Tuning a minibinder against an archaeal PIN domain protein

The target is a PIN domain-containing protein from a Candidatus Woesearchaeota archaeon: MVVFLDTYAIVEIDTNNQRYRKYVLDSIDVATTIFNLSEVYFVYLKKFGEKEADEIYEIVKVMVVPTDDDIIKEAMKFKLTHQKKRLSMADCIGYITALKLKAKFVTGDYASKELENVEFVR

The starting design is a 66-residue minibinder: NDDDDDDEEIKKELKEKLKEAKKELKEVKKELKEAPSDDVEGRQKLVKKGLRILAIMRWAQKILAN

Structure prediction before any mutation:
């Protein structure tokens, strides 16, 4: 079983939210994108500093899956169609990537809650 | 008083747990560096192990900062 972890989910796992513990079990494979990785690094630079940001970066980068041209184009069309939701570029690329992987998009961000294929955890 | 002594013992245990977690994280990073790029199952296990170790480190650091 594969799940897609967005920036929110990765931070919640790292801060030991018990509702996210199942996503680090051996029975579940995890994926994210380089855009979510970039957001995680920035969040950690702000909150903790470069040392801590480097630590989580080196682990999270291993679960990054490729973002090809088709995903980017489809994600930006999706963003335009759902403009009222005010989803970030990373949210849209991650969402389309999750669909391509047949993976649930795991997030605690309310902006994504009502989308199909979302596993909302907060 | 007794509450202060308990706090110092808890902090000592958390500092040791943090030290052990940092050592384990270095080992996970080394194993990831050595793991073949096509060993998807092995790399997935190491990523999740790394995430679990990081969660322990953040938990301990947060308590020690208080």
């Amino acid at each position: 079983m594969v799940v897609f972890l967005d920036t929110y989910a990765i931070v919640e796992i790292d801060t030991n939210n018990q509702r996210y513990r199942k996503y680090v079990l051996d029975s579940i494979d995890v994926a994210t994108t380089i855009f979510n990785l970039s957001e995680v690094y920035f969040v950690y630079l702000k909150k903790f500093g470069e040392k801590e940001a480097d630590e989580i970066y080196e682990i999270v980068k291993v679960m990054v899956v490729p973002t090809d041209d088709d995903i980017i184009k489809e994600a930006m069309k999706f963003k335009l169609t759902h403009q009222k939701k005010r989803l970030s570029m990373a949210d849209c690329i991650g969402y389309i990537t999750a669909l391509k992987l047949k993976a649930k998009f795991v997030t605690g961000d309310y902006a994504s809650k009502e989308l199909e294929n979302v596993e909302f955890v907060r | 008083n007794d509450d202060d002594d308990d706090d110092e013992e808890i902090k000592k245990e958390l500092k040791e747990k943090l030290k052990e977690a940092k050592k384990e994280l270095k080992e996970v990073k080394k194993e990831l560096k050595e793991a073949p790029s096509d060993d998807v199952e092995g790399r997935q296990k190491l990523v999740k192990k790394g995430l679990r170790i990081l969660a322990i480190m953040r938990w301990a650091q947060k308590i020690l900062a208080n």

Its second helix makes most of the contacts, lying across the target's hydrophobic V24, I56, I59, V62 and M63, with charged residues on either side. Its first helix adds leucines against target I59 and V62. All structures and binding outcomes here come from computation, not experiment. Each step mutates the binder, beginning from the running best.

1. Are G50W and A55Q together a gain, a loss or a wash? Prediction: a large loss. Binder G50 grazes target I59, and binder A55 rests against target N16. With both enlarged, no reliable pose emerges. Crowding is plausible, but neither mutation can be singled out.

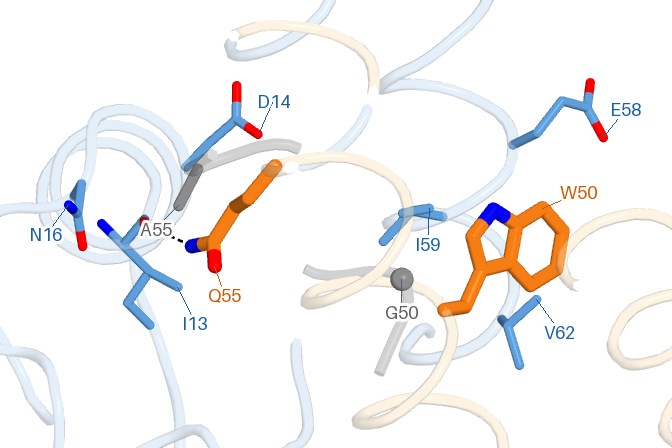
G50W and A55Q near target N16 and I59, with old side chains gray, new ones orange and target residues blue. Dashes in these pictures mark polar contacts in a single prediction; some don't hold up in repeat predictions, and the text doesn't count them.

2. Should R52F and L54F go into the next round? Prediction: no, they seem to undermine binding badly. Binder R52 hydrogen-bonds to the backbone of target V24, while binder L54 sits against target I56 and I59. Phenylalanine cannot make that bond and is bulkier than leucine, which may explain why the complex becomes uncertain.

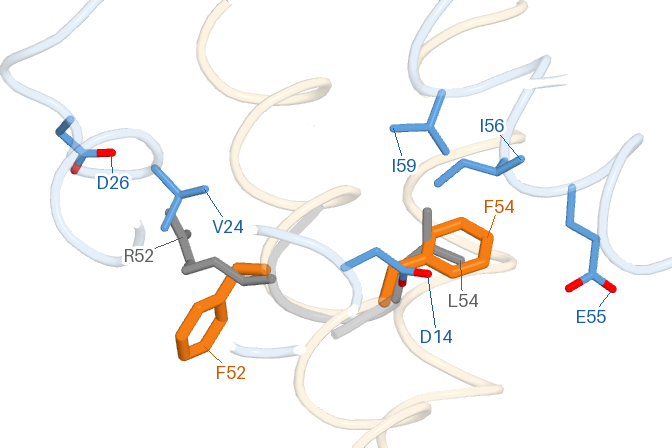
R52F and L54F with target V24, D26, I56 and I59.

3. Would L32A with R43F count as affinity-maturing? Prediction: no, affinity erodes sharply. Both original residues cover target V62. Shortening one and making the other a rigid ring may spoil that fit, though the variant has no dependable pose to inspect.

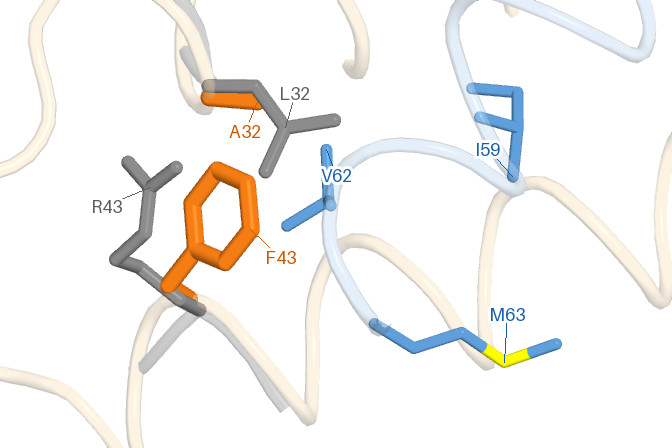
L32A and R43F, overlaid on the earlier pose, near target I59, V62 and M63.

4. Would A55L make the binder better? Prediction: probably not; it looks far worse. Replacing just the alanine beside target N16 leaves the binder without a convincing placement. This polar corner seems to have little room for a larger side chain.

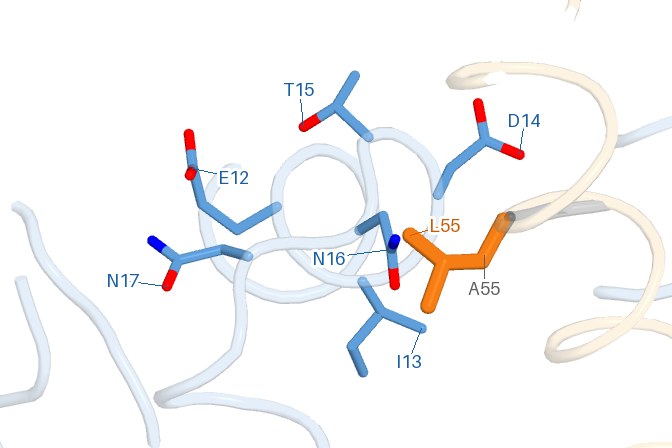
A55L, overlaid on the earlier pose, near target I13, D14 and N16.

5. Do Q44L and R52F weaken the interaction? Prediction: yes, greatly. Binder Q44 and R52 hydrogen-bond to the target backbone at V30 and V24, respectively. Neither hydrophobic replacement can do so, a likely reason the model finds no clear pose.

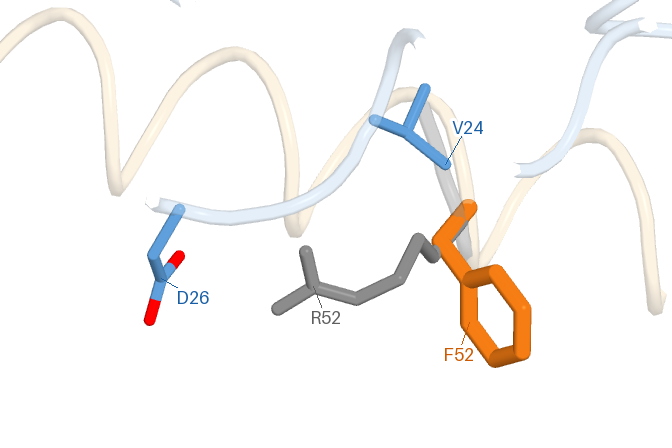
R52F, overlaid on the earlier pose, beside target V24 and D26.

6. Do L51V and R52A give the target a stronger partner than the running best? Prediction: no, a much weaker one, with no trustworthy placement. Binder L51 spans target V24 and I59, which valine may be too short to do. Alanine also lacks the hydrogen-bonding side chain of binder R52, so either could be responsible.

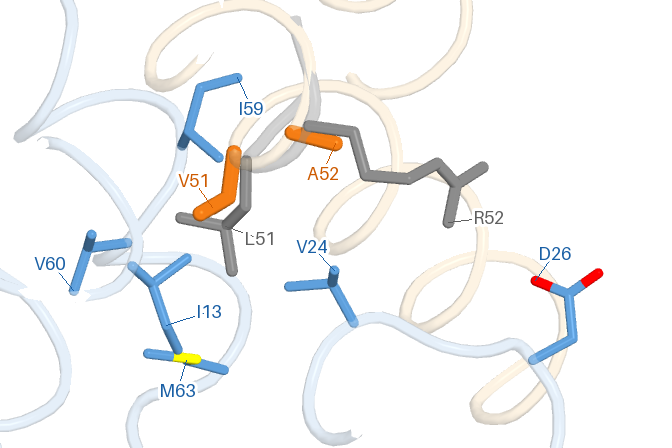
L51V and R52A, overlaid on the earlier pose, near target V24 and I59.

7. Are K29E and L54F a gain, a loss or a wash? Prediction: a large loss, leaving the pose unresolved. Binder K29 only brushes target E55 and I59. Glutamate there could repel target E55, while the ring at binder position 54 could crowd target I56 and I59.

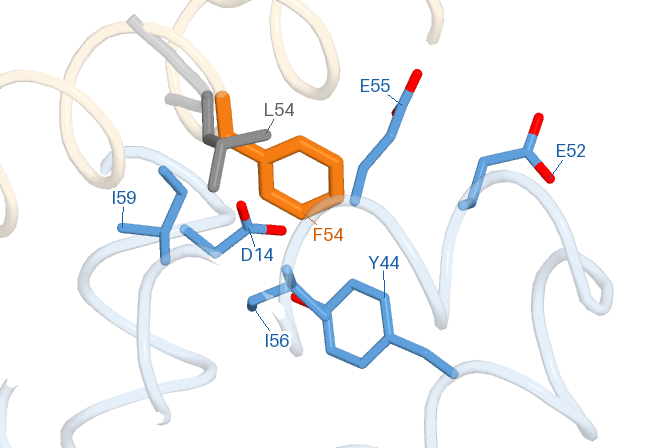
L54F, overlaid on the earlier pose, near target E55, I56 and I59.

8. Should K29L and Q61K go into the next round? Prediction: yes, they seem to boost binding. Binder L29 nestles against target E58 and I59, which lysine hardly reached. Binder position 61, previously without a steady contact, gains a salt bridge to target E52. Either could help, and both enter the running best.

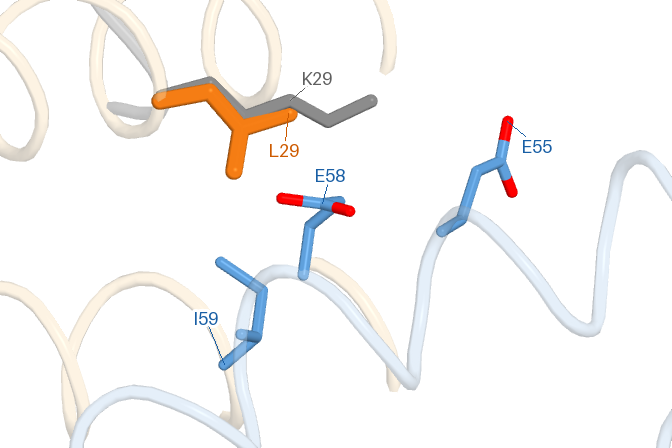
K29L beside target E55, E58 and I59.

9. Would Q44E count as affinity-maturing? Prediction: no, affinity falls steeply. Glutamine lies against target D29 and hydrogen-bonds to the target backbone at V30. Glutamate holds no lasting contact, and the binder sits differently. It lacks the amide's hydrogen-bond donor, and target D29 probably repels it.

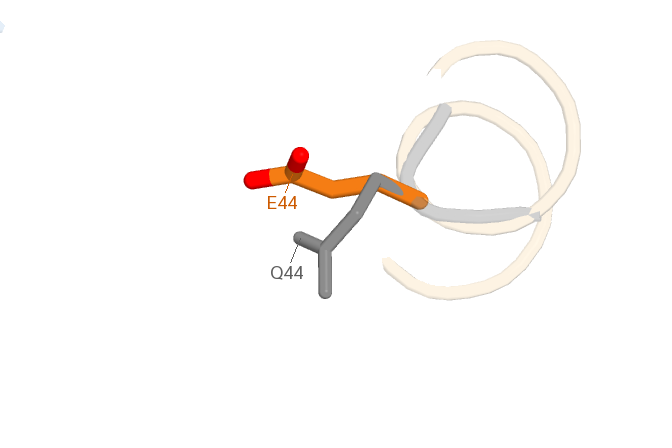
Q44E, with the old binder overlaid on the new pose and no target residue close enough to draw.

10. Would K48Y make the binder better? Prediction: probably not; it looks far worse. Binder K48 hydrogen-bonds to the target backbone at L25, D26 and I28 and forms a salt bridge with target D29. Tyrosine yields no credible pose, presumably because it cannot replace an ammonium group serving all these partners.

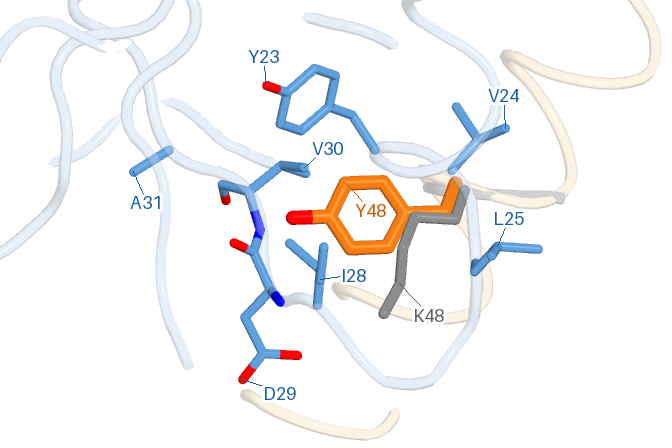
K48Y, overlaid on the earlier pose, near target L25, I28 and D29.

11. Do K22E and A35S weaken the interaction? Prediction: no, it tightens. Binder K22 lies near target K51, so removing its positive charge may relieve repulsion. Neither new residue makes a steady contact in this model, and the loop serine's share is unknown. Both are carried forward.

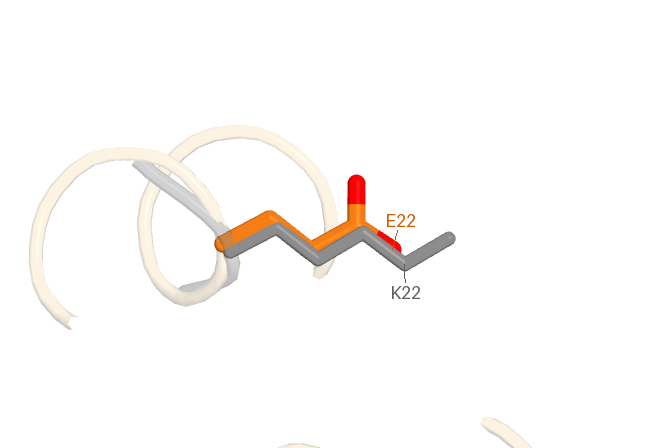
K22E, with no target residue close enough to draw.

12. Does M57R give the target a stronger partner than the running best? Prediction: yes, a stronger one. Methionine skims target E55, whereas arginine forms a salt bridge with it, apparently outweighing the nearby positive charge of target K51. Binder R58 also gains a salt bridge to target E52. M57R joins the running best.

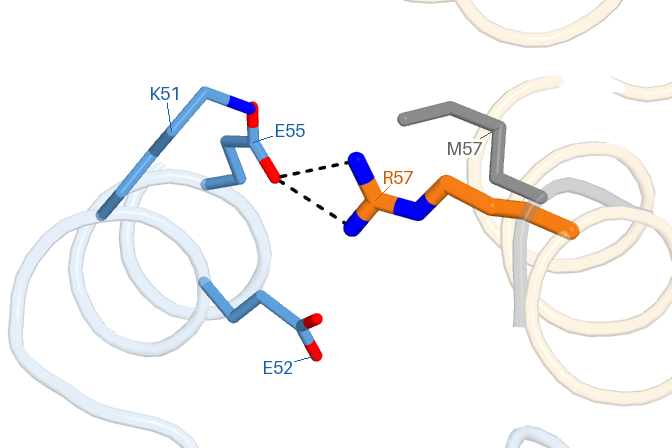
M57R with target K51, E52 and E55.

13. Are E22Q and L32F a gain, a loss or a wash? Prediction: a large loss. In the running best, binder E22 now pairs with target K51, a salt bridge that glutamine gives up. Binder F32 keeps target V62 but trades target I59 for K61. Lost charge pairing and poorer hydrophobic fit may both contribute.

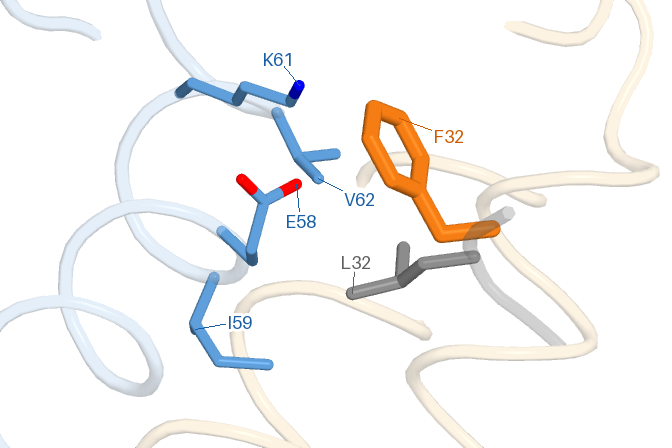
L32F near target I59, K61 and V62.

14. Should E16K and I56S go into the next round? Prediction: optional; binding seems about the same. Neither binder position has a lasting target contact before or after, which probably explains the tolerance. The running best stays unchanged.

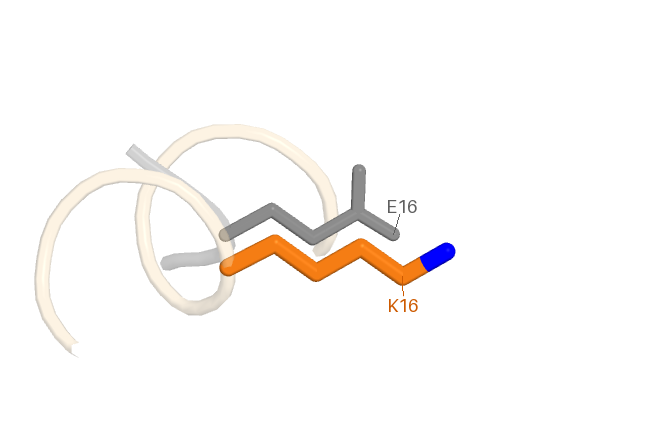
E16K, with no target residue close enough to draw.

15. Would V47S with R57I count as affinity-maturing? Prediction: no, affinity drops a long way. Binder V47 covers target V62 and M63; serine loses the methionine contact, though it hydrogen-bonds to the backbone of target I59. Binder I57 forfeits the salt bridge to target E55, and binder K48 loses its bridge to target D29. The new hydrogen bond seems poor compensation.

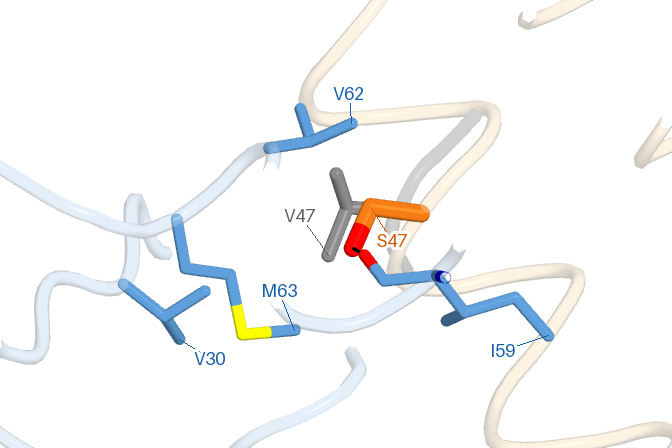
V47S near target I59, V62 and M63.

16. Would L25Y and K61L make the binder better? Prediction: probably not; it looks far worse. Binder Y25 keeps leucine's contact with target E55 and adds a hydrogen bond to its backbone. However, binder L61 cannot pair with target E52, and binder L29, L32 and L51 slip off target I59, perhaps displaced by the ring.

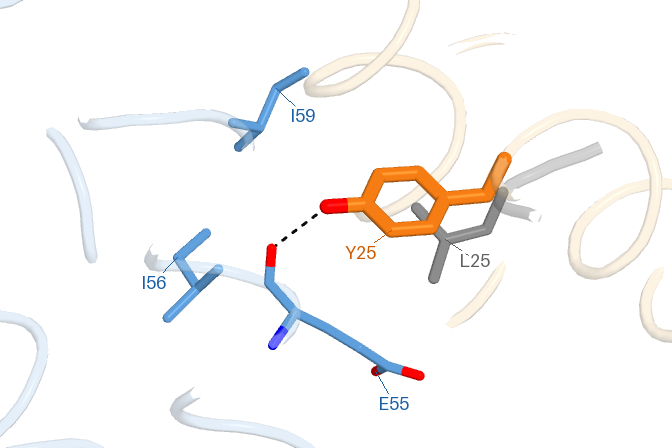
L25Y beside target E55, I56 and I59.

17. Do L51S and A55W weaken the interaction? Prediction: yes, severely. Binder S51 gives up leucine's hold on target V24. Binder W55 leaves target N16 for a hydrophobic patch including I13, I56 and M63, and hydrogen-bonds to target D14. These contacts belong to a different pose, suggesting the original arrangement cannot accommodate the pair.

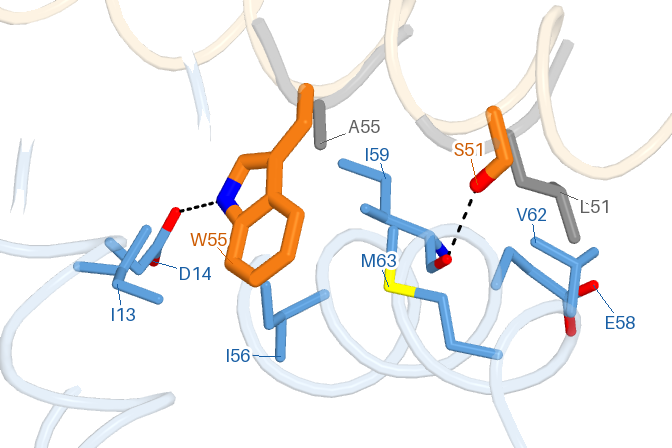
L51S and A55W near target I13, D14, I59 and M63, with the old binder overlaid on the new pose.

18. Do L25F and L51Y give the target a stronger partner than the running best? Prediction: no, a far weaker one. Binder F25 adds contact with target I59, and binder Y51 reaches target I13 and the backbone of target I10. Meanwhile, binder L29 and L32 leave target I59, and binder K48 loses its bond to target D26. The rings may gain contacts at their neighbors' expense.

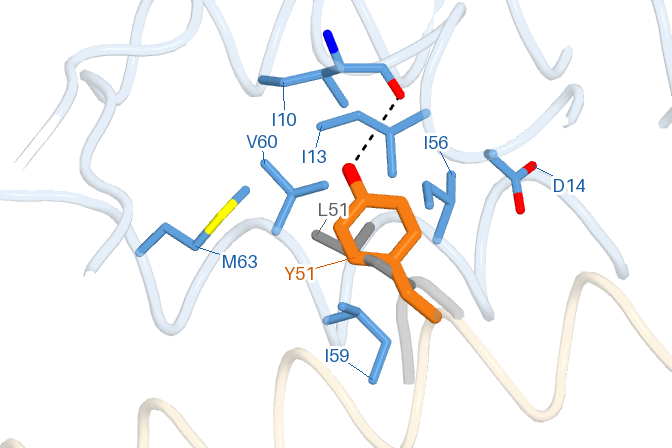
L51Y among target I10, I13, I56 and I59.

19. Are R57H and R58Y a gain, a loss or a wash? Prediction: a large loss. The binder's arginines form salt bridges with target E55, D14 and E52. Binder H57 scarcely reaches target E55, and binder Y58 offers hydrogen bonds and packing in place of charge. This acidic patch appears to prefer positive partners.

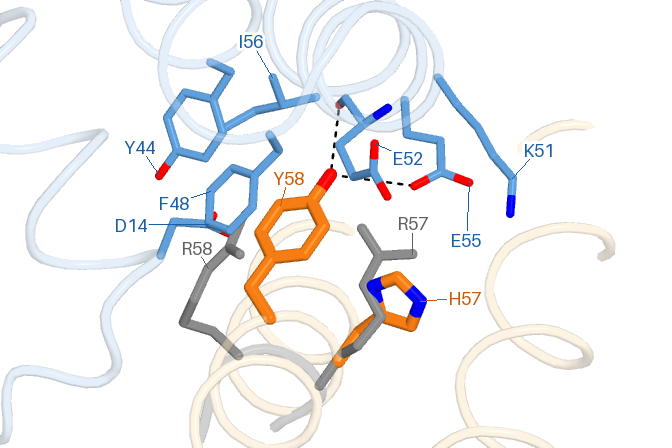
R57H and R58Y near target D14, Y44, E52 and E55.

The best design overall comes from step 12. It carries K22E, K29L, A35S, M57R and Q61K, has a confidently modelled interface and is predicted to bind far better than the start: NDDDDDDEEIKKELKEKLKEAEKELKEVLKELKESPSDDVEGRQKLVKKGLRILAIRRWAKKILAN

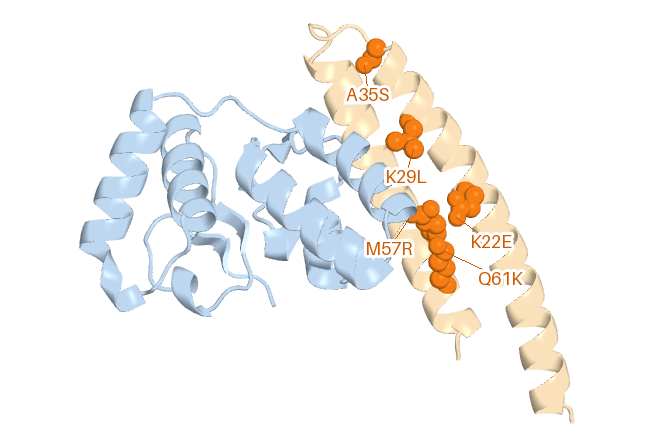
The final complex, with the target pale blue, the binder pale orange and side chains that differ from the start as orange spheres.

So what does this target want? The predictions favor moderate aliphatic side chains over its hydrophobic center, around V24, I56, I59, V62 and M63: binder L29, L32, V47, L51 and L54, with L25 alongside and a small alanine at 55. Variants with rings or smaller side chains at the leucine and valine positions all score worse, though always with a second mutation present.

At one edge, the predictions favor binder Q44, K48 and R52, which hydrogen-bond to the target backbone; single mutations support the first two directly. At the other, they favor positive side chains at binder positions 57, 58 and 61, facing target D14, E52 and E55, and tentatively glutamate at binder position 22, near target K51. They argue against enlarging binder A55, placing an acid beside target D29, or trading these salt bridges and hydrogen bonds for hydrophobic bulk.